# A nanobody against a GIY-YIG nuclease family protein

The surface this nanobody covers has a helical face of hydrophobic and charged side chains, with a beta strand running alongside. It belongs to a GIY-YIG nuclease family protein from the PVC group of bacteria, and the sequence may represent just one domain.

Target: MARVSLSESISASDPRPAAYALLSASRQYIYKGACRNLKERLRDHQAGRCPKTRHRRPLELLHFEYCRDYSEALKMETFLKSGQGRKMLKSLLSE

Starting nanobody: QVQLVESGGGLVQPGGRLRLSCAASGFTYPPISVQWYRQSPGTERELVAAINSYLGSTDYGDSVKGRFTISRDNAKTTVYLEMNSLKPEDTATYYCSARRRGREYWGRGTQVTVSS

Co-folded model of the target and the binder:
Amino acid sequence: MARVSLSESISASDPRPAAYALLSASRQYIYKGACRNLKERLRDHQAGRCPKTRHRRPLELLHFEYCRDYSEALKMETFLKSGQGRKMLKSLLSE
Amino acid sequence: QVQLVESGGGLVQPGGRLRLSCAASGFTYPPISVQWYRQSPGTERELVAAINSYLGSTDYGDSVKGRFTISRDNAKTTVYLEMNSLKPEDTATYYCSARRRGREYWGRGTQVTVSS
């Protein structure tokens, strides 16, 4: 019921390549991205340095997958943006 | 509720083999990736193996390459770690982990002891 804060997610995350999904405060928008360093990228989102999510804060880290490198992160981002990825992410909302 | 349950650990002699299982339940969508970690007393947890079902990729720690194999069943509810040519240095508690809703979940662990 209570939302996990982005600060808690940042604290728990590693500075590793990853694909991720962020849930907006309204719960009606899911941002999907890939990064070389998950911890730093989540800090950027929290600080409002990412235009696409700046006005949708506070954000929740809905899902993430660490990857071996950025190339794999981009492939995982493609999954998150796919129909199957959307279905998986929506199933997490019902939890 | 989300659960990961490891099984298959035990006592074996050097050169022996074991198969560990990680049974996942309570996930509304099967975990995309599952990892095996191990930890000995006084050491940090180390990655043993990982499988990513979407990418079709596996990854292994250097000390276990060629001896351990990670796989999963077709239903994607159980992940296996086949351990061959076991050595005393493989003695550890083995944990599986998966991620959901921005958090990492861990099983209770299963003990593997390799000793003559």

Residues are numbered sequentially along each chain, not by an antibody scheme. All structures and binding changes here are computed predictions, not measurements. Every substitution is in the binder, and each mutant is compared with the parent sequence, meaning the best design so far.

## CDR1 and CDR2 on the helical face

The first mutant changes Tyr54 to Val in CDR2, where the tyrosine rests against target Met76 and Phe79. If valine is introduced here, binding is predicted to improve. It reaches the same residues, suggesting that a compact hydrophobic group serves this patch better than a large ring. Val54 is carried forward.

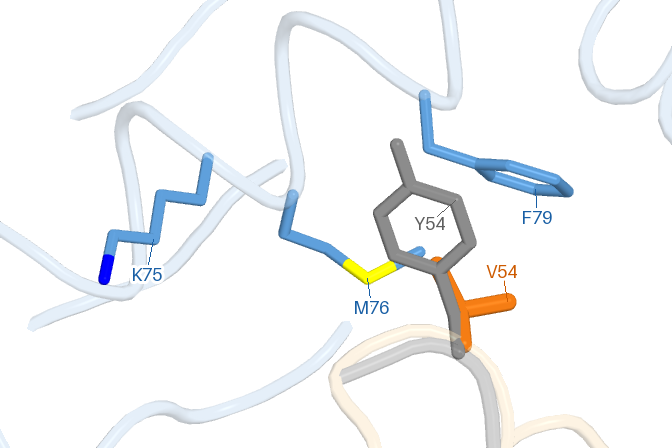
Tyr54 to Val near target Lys75, Met76 and Phe79, with the old side chain gray, the new one orange and target residues blue. Throughout, dashed lines are the polar contacts of just the one model drawn; the text goes by what most predictions agree on, which may be fewer bonds.

Next come Tyr29 to Thr in CDR1 and Ser57 to Thr in CDR2. The tyrosine lies against target Met88, while the serine only grazes target Glu72. Calculations indicate that the pair favors complex formation. Thr29 has no lasting contact and binder Ile32 leaves target Phe79, but Thr57 hydrogen-bonds to Glu72. That bond may outweigh the lost packing, though neither substitution is tested alone. Both are kept.

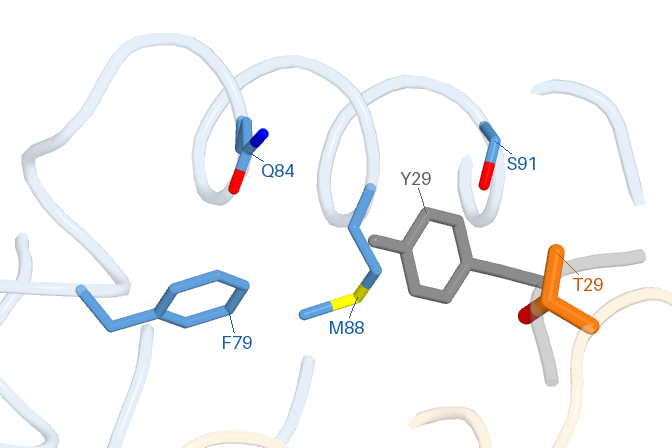
Tyr29 to Thr near target Phe79, Gln84, Met88 and Ser91.

Ser33 to Ala in CDR1 is paired with Arg100 to Val in CDR3. The serine hydrogen-bonds to target Glu65, and the arginine forms a salt bridge with target Glu95. This variant is predicted to bind far less tightly than the parent sequence. Ala33 hardly reaches Glu65 and Val100 has no steady partner. Binder Arg101 takes up a bridge to Glu95, apparently without making up for the lost polar contacts.

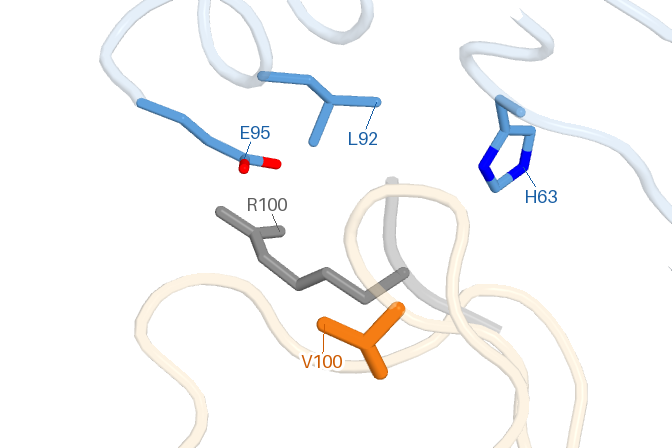
Arg100 to Val near target His63, Leu92 and Glu95.

Another mutant combines Ser33 to Tyr with Leu55 to Ile and Asp59 to Tyr in CDR2. In the parent sequence, Ser33 bonds to target Glu65, Leu55 nestles against target Glu72, Lys75 and Met76, and Asp59 touches target Arg68. Predicted binding deteriorates sharply. The nanobody cannot be placed reliably, so no new contacts can be read. Crowding by the tyrosines is one possibility.

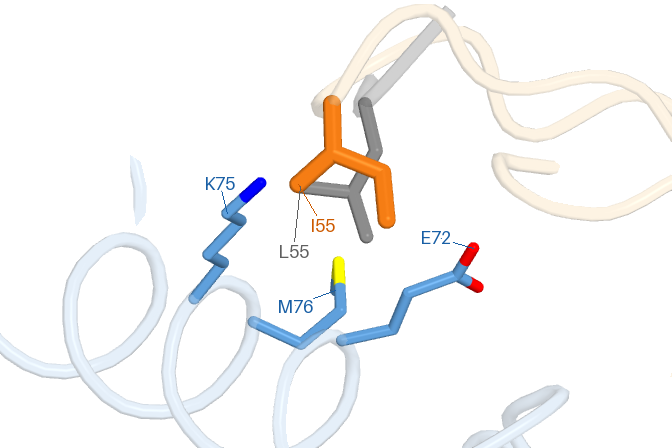
Leu55 to Ile near target Glu72, Lys75 and Met76.

Within CDR1, Thr29 to Pro accompanies Ile32 to Leu. The threonine has no stable contact, and the isoleucine lies against target Glu65 and Met76. Computed affinity goes up. Pro29 restores packing on target Met88, while Leu32 retains Glu65 but leaves Met76. Binder Arg101 gains contact with target Leu92, and binder Thr28 loses its hydrogen bond to target Glu95. Proline may both cover a hydrophobic spot and stiffen the loop, but the credit belongs to the pair, and both are retained.

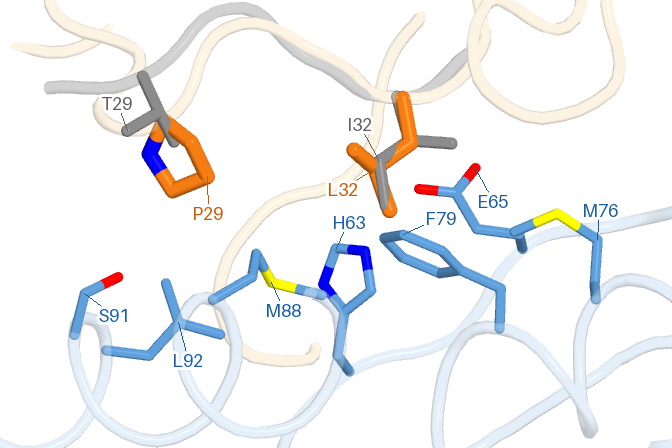
Thr29 to Pro and Ile32 to Leu near target Glu65, Met76, Phe79, Met88 and Leu92.

## Along the target strand

Ser33 to Gly is combined with Arg99 to Gln in CDR3. Both original residues engage target Glu65, serine by a hydrogen bond and arginine by a salt bridge, and the arginine also lies across target Phe64 and Tyr66. The pair makes predicted binding much weaker. Gly33 scarcely touches Glu65, Gln99 keeps only Phe64, and binder Pro29 and Leu32 lose their packing. Leaving the carboxylate without these partners is a plausible cause.

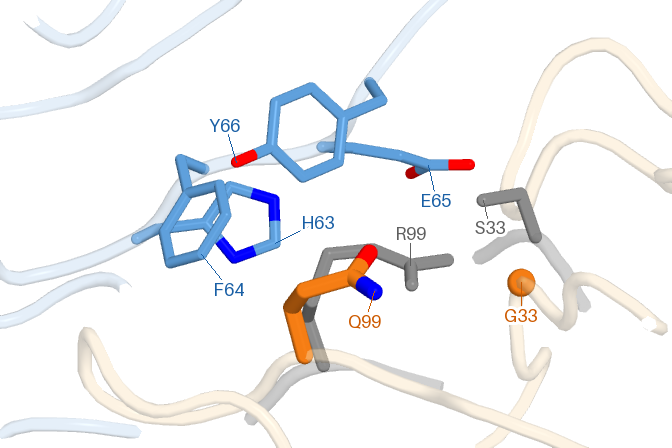
Ser33 to Gly and Arg99 to Gln near target His63, Phe64, Glu65 and Tyr66.

Gly102 to Asp alters a CDR3 residue whose backbone hydrogen-bonds to the backbone of target Leu62. With aspartate here, binding is expected to weaken greatly. The bond disappears, Asp102 sits against target Leu61, and binder Arg103 leaves target Val4. Glycine probably permits a close approach to the strand that a side chain obstructs.

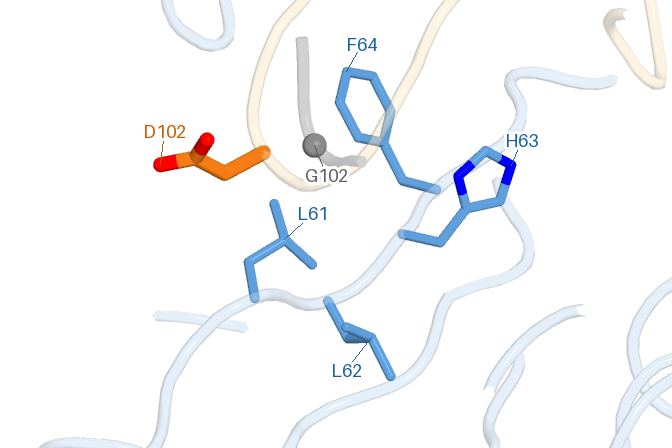
Gly102 to Asp near target Leu61, Leu62, His63 and Phe64.

Ser33 to Gly is now made alone, removing the hydroxyl that bonds to target Glu65. The calculations indicate that this strongly disfavors the complex. Gly33 bonds to Glu65 through its backbone instead, and binder Arg103 again leaves target Val4. The backbone seems a poor replacement for the hydroxyl, and glycine may also loosen the loop. This substitution could by itself account for the earlier result with Gln99.

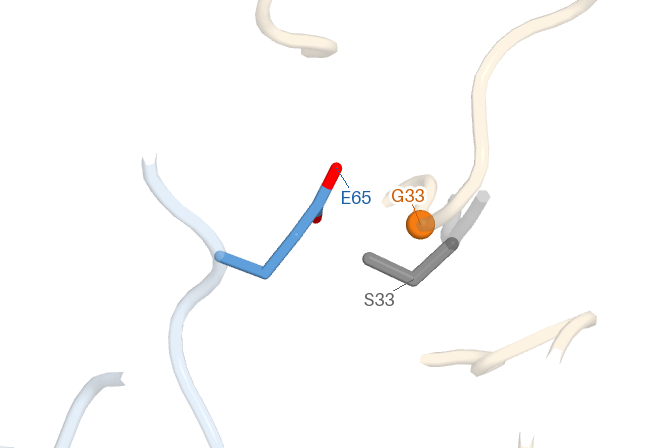
Ser33 to Gly near target Glu65.

## Around the helices and the rim

The next mutant carries Leu32 to Phe and Thr57 to Lys. The leucine touches target Glu65, and the threonine hydrogen-bonds to target Glu72. It is modelled as binding far less tightly than the parent sequence. Phe32 moves to target His63 and Met88, and Lys57 forms a salt bridge with Glu72. However, binder Tyr37, Leu55 and Asp59 lose contacts with target Arg16, Glu72 and Arg68, respectively. The larger side chains may disturb the surrounding fit.

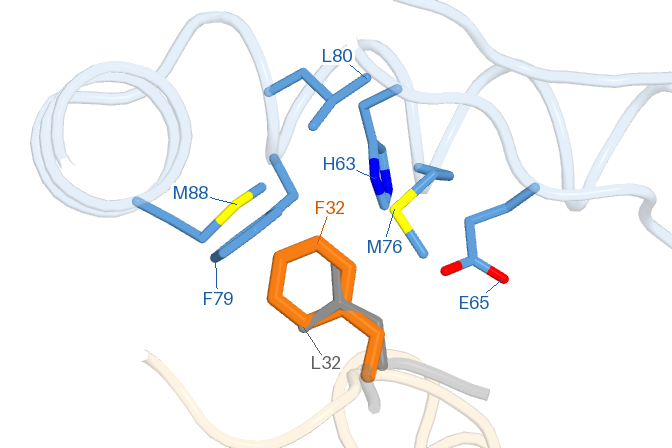
Leu32 to Phe near target His63, Glu65, Met76, Phe79 and Met88.

Tyr105 to Leu changes a CDR3 residue with no persistent target contact. Predicted binding stays about the same. Leucine also finds no partner, while binder Leu32 gains target Phe79 and binder Arg99 loses target Tyr66. The position appears peripheral, and the parent sequence stands.

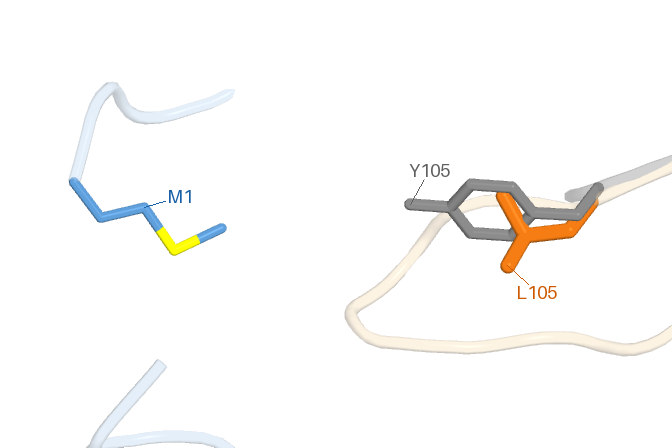
Tyr105 to Leu near target Met1.

Pro29 to Ser and Val54 to Tyr replace residues that cover target Met88 and the target Met76/Phe79 patch, respectively. Computed affinity drops steeply. Ser29 merely brushes target Glu95. Tyr54 keeps the patch and extends to target Glu65 and Met88, while binder Leu32 loses Glu65. The ring may intrude on CDR1, consistent with the earlier preference for valine, though losing proline could also contribute.

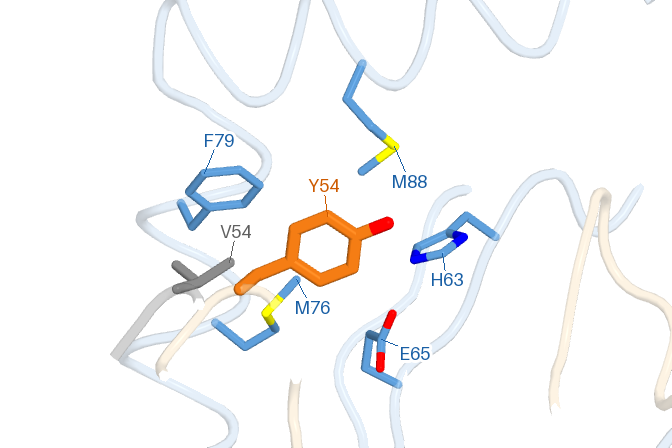
Val54 to Tyr near target His63, Glu65, Met76, Phe79 and Met88.

## The tip of CDR3

Arg101 to His is joined by Gly102 to Pro. The arginine bridges to target Glu60 and lies against target Leu62, Leu92 and Glu95, though near the like-charged target Arg27. The glycine pairs with the Leu62 backbone. These substitutions make predicted binding weaker. The nanobody shifts, with His101 hydrogen-bonding to target Ser9 and the backbone of target Leu61, and Pro102 resting on target Ala2 and Val4. Proline lacks a backbone NH, and the lost strand pairing and salt bridge may both matter.

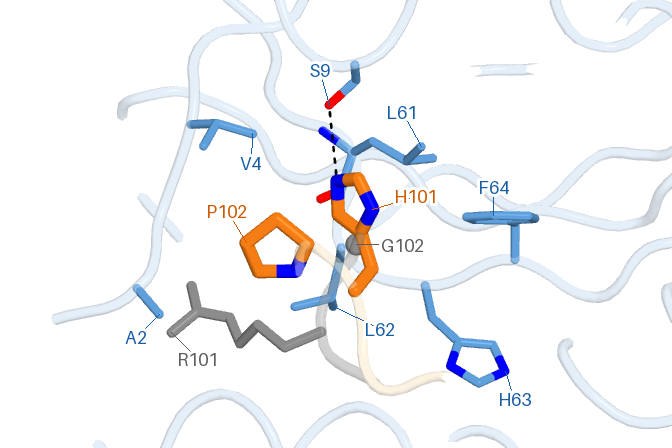
Arg101 to His and Gly102 to Pro near target Ala2, Val4, Ser9, Leu61, Leu62 and Phe64.

Gly102 to Val puts an uncharged, branched side chain at the residue that pairs with target Leu62. If it is introduced, binding is predicted to weaken markedly. Valine packs against target Val4, Leu61 and Phe64, but the backbone bond is gone, and binder Arg99 loses target Glu65 and Tyr66. Since aspartate, proline and valine all break the pairing, the likely problem is fit rather than charge.

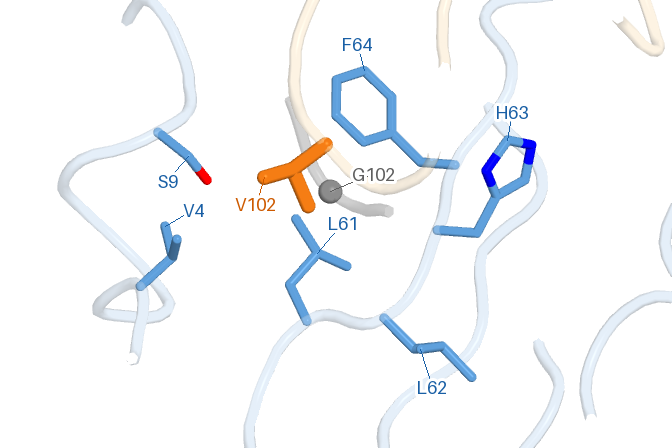
Gly102 to Val near target Val4, Leu61, Leu62, His63 and Phe64.

## Around target Phe64, Glu65 and Glu95

One mutant brings together Leu32 to Gln, Val54 to Tyr and Arg99 to Gln. Leu32 touches target Glu65, Val54 covers target Met76 and Phe79, and Arg99 spans target Phe64, Glu65 and Tyr66. Calculations indicate that the combination heavily disfavors complex formation. Gln32 has no steady contact, Gln99 retains only Phe64, and Tyr54 again reaches Glu65 and target Met88, which binder Pro29 leaves. Disrupted CDR1 packing may explain much of the loss.

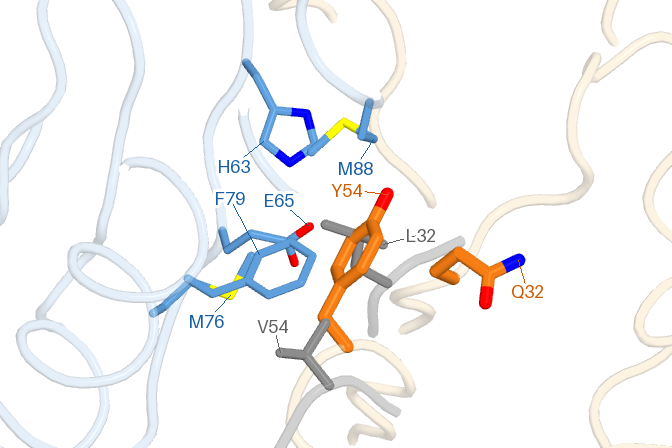
Leu32 to Gln and Val54 to Tyr near target His63, Glu65, Met76, Phe79 and Met88.

Arg99 to Gln now appears with Ser53 to Phe in CDR2 and Glu104 to Met in CDR3. Arg99 spans target Phe64 through Tyr66, Ser53 has no regular contact, and Glu104 only skims Phe64 and Tyr66. This variant is predicted to bind more tightly than the parent sequence. Gln99 keeps Phe64, Met104 packs on both aromatic rings, and Phe53 makes no steady contact. Binder Pro29 gains target Leu92, and binder Leu32 gains target Phe79 and Met88. Methionine plausibly suits the rings better than a carboxylate, offsetting the lost Arg99 salt bridge, but its effect is not isolated. All three are carried forward.

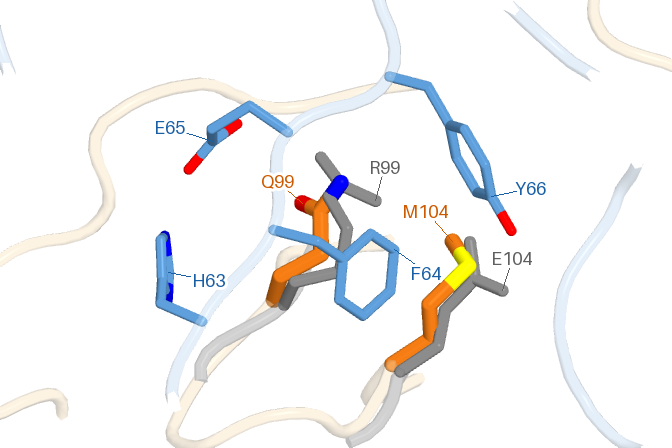
Arg99 to Gln and Glu104 to Met near target His63, Phe64, Glu65 and Tyr66.

Arg100 to Asn is paired with Tyr105 to Phe. The arginine rests on target Leu92 and bridges to target Glu95, while the tyrosine has no stable partner. Predicted binding is essentially unchanged. Asn100 only grazes Leu92, and Phe105 stays free. Binder Arg101 loses its bridge to target Glu60 but also moves away from target Arg3 and Arg27, so lost attraction and relieved repulsion may balance. The parent sequence is retained.

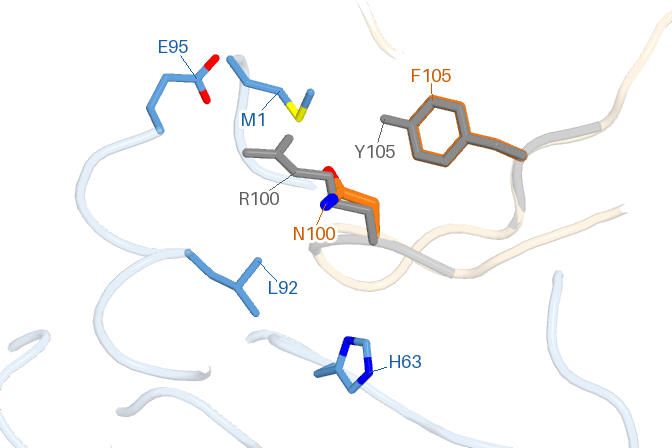
Arg100 to Asn and Tyr105 to Phe near target Met1, His63, Leu92 and Glu95.

## What this target wants from a binder

The best design carries Pro29, Leu32, Phe53, Val54, Thr57, Gln99 and Met104. Its interface is modelled with confidence, and it is predicted to bind far better than the starting nanobody.

Final nanobody: QVQLVESGGGLVQPGGRLRLSCAASGFTPPPLSVQWYRQSPGTERELVAAINFVLGTTDYGDSVKGRFTISRDNAKTTVYLEMNSLKPEDTATYYCSAQRRGRMYWGRGTQVTVSS

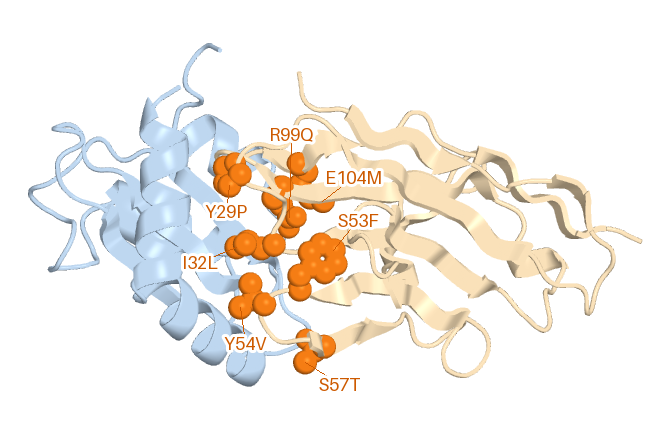
The final complex, with the target pale blue, the binder pale orange and side chains that differ from the start as orange spheres.

The predictions favor modestly sized hydrophobic side chains on the helical face: binder Pro29, Leu32, Val54 and Leu55 cover target Met76, Phe79, Met88 and Leu92. They favor small hydroxyl groups facing the glutamates, with binder Ser33 on target Glu65 and binder Thr57 on target Glu72. Along the strand, they favor binder Gly102 for backbone pairing with target Leu62 and, as part of a combination, binder Met104 over target Phe64 and Tyr66.

Binder position 105 appears tolerant, and the salt bridges from positions 99 and 100 can be dispensable in the right context. The predictions argue most clearly against removing the Ser33 hydroxyl, adding a side chain at 102 or restoring tyrosine at 54, even when the replacement makes new contacts.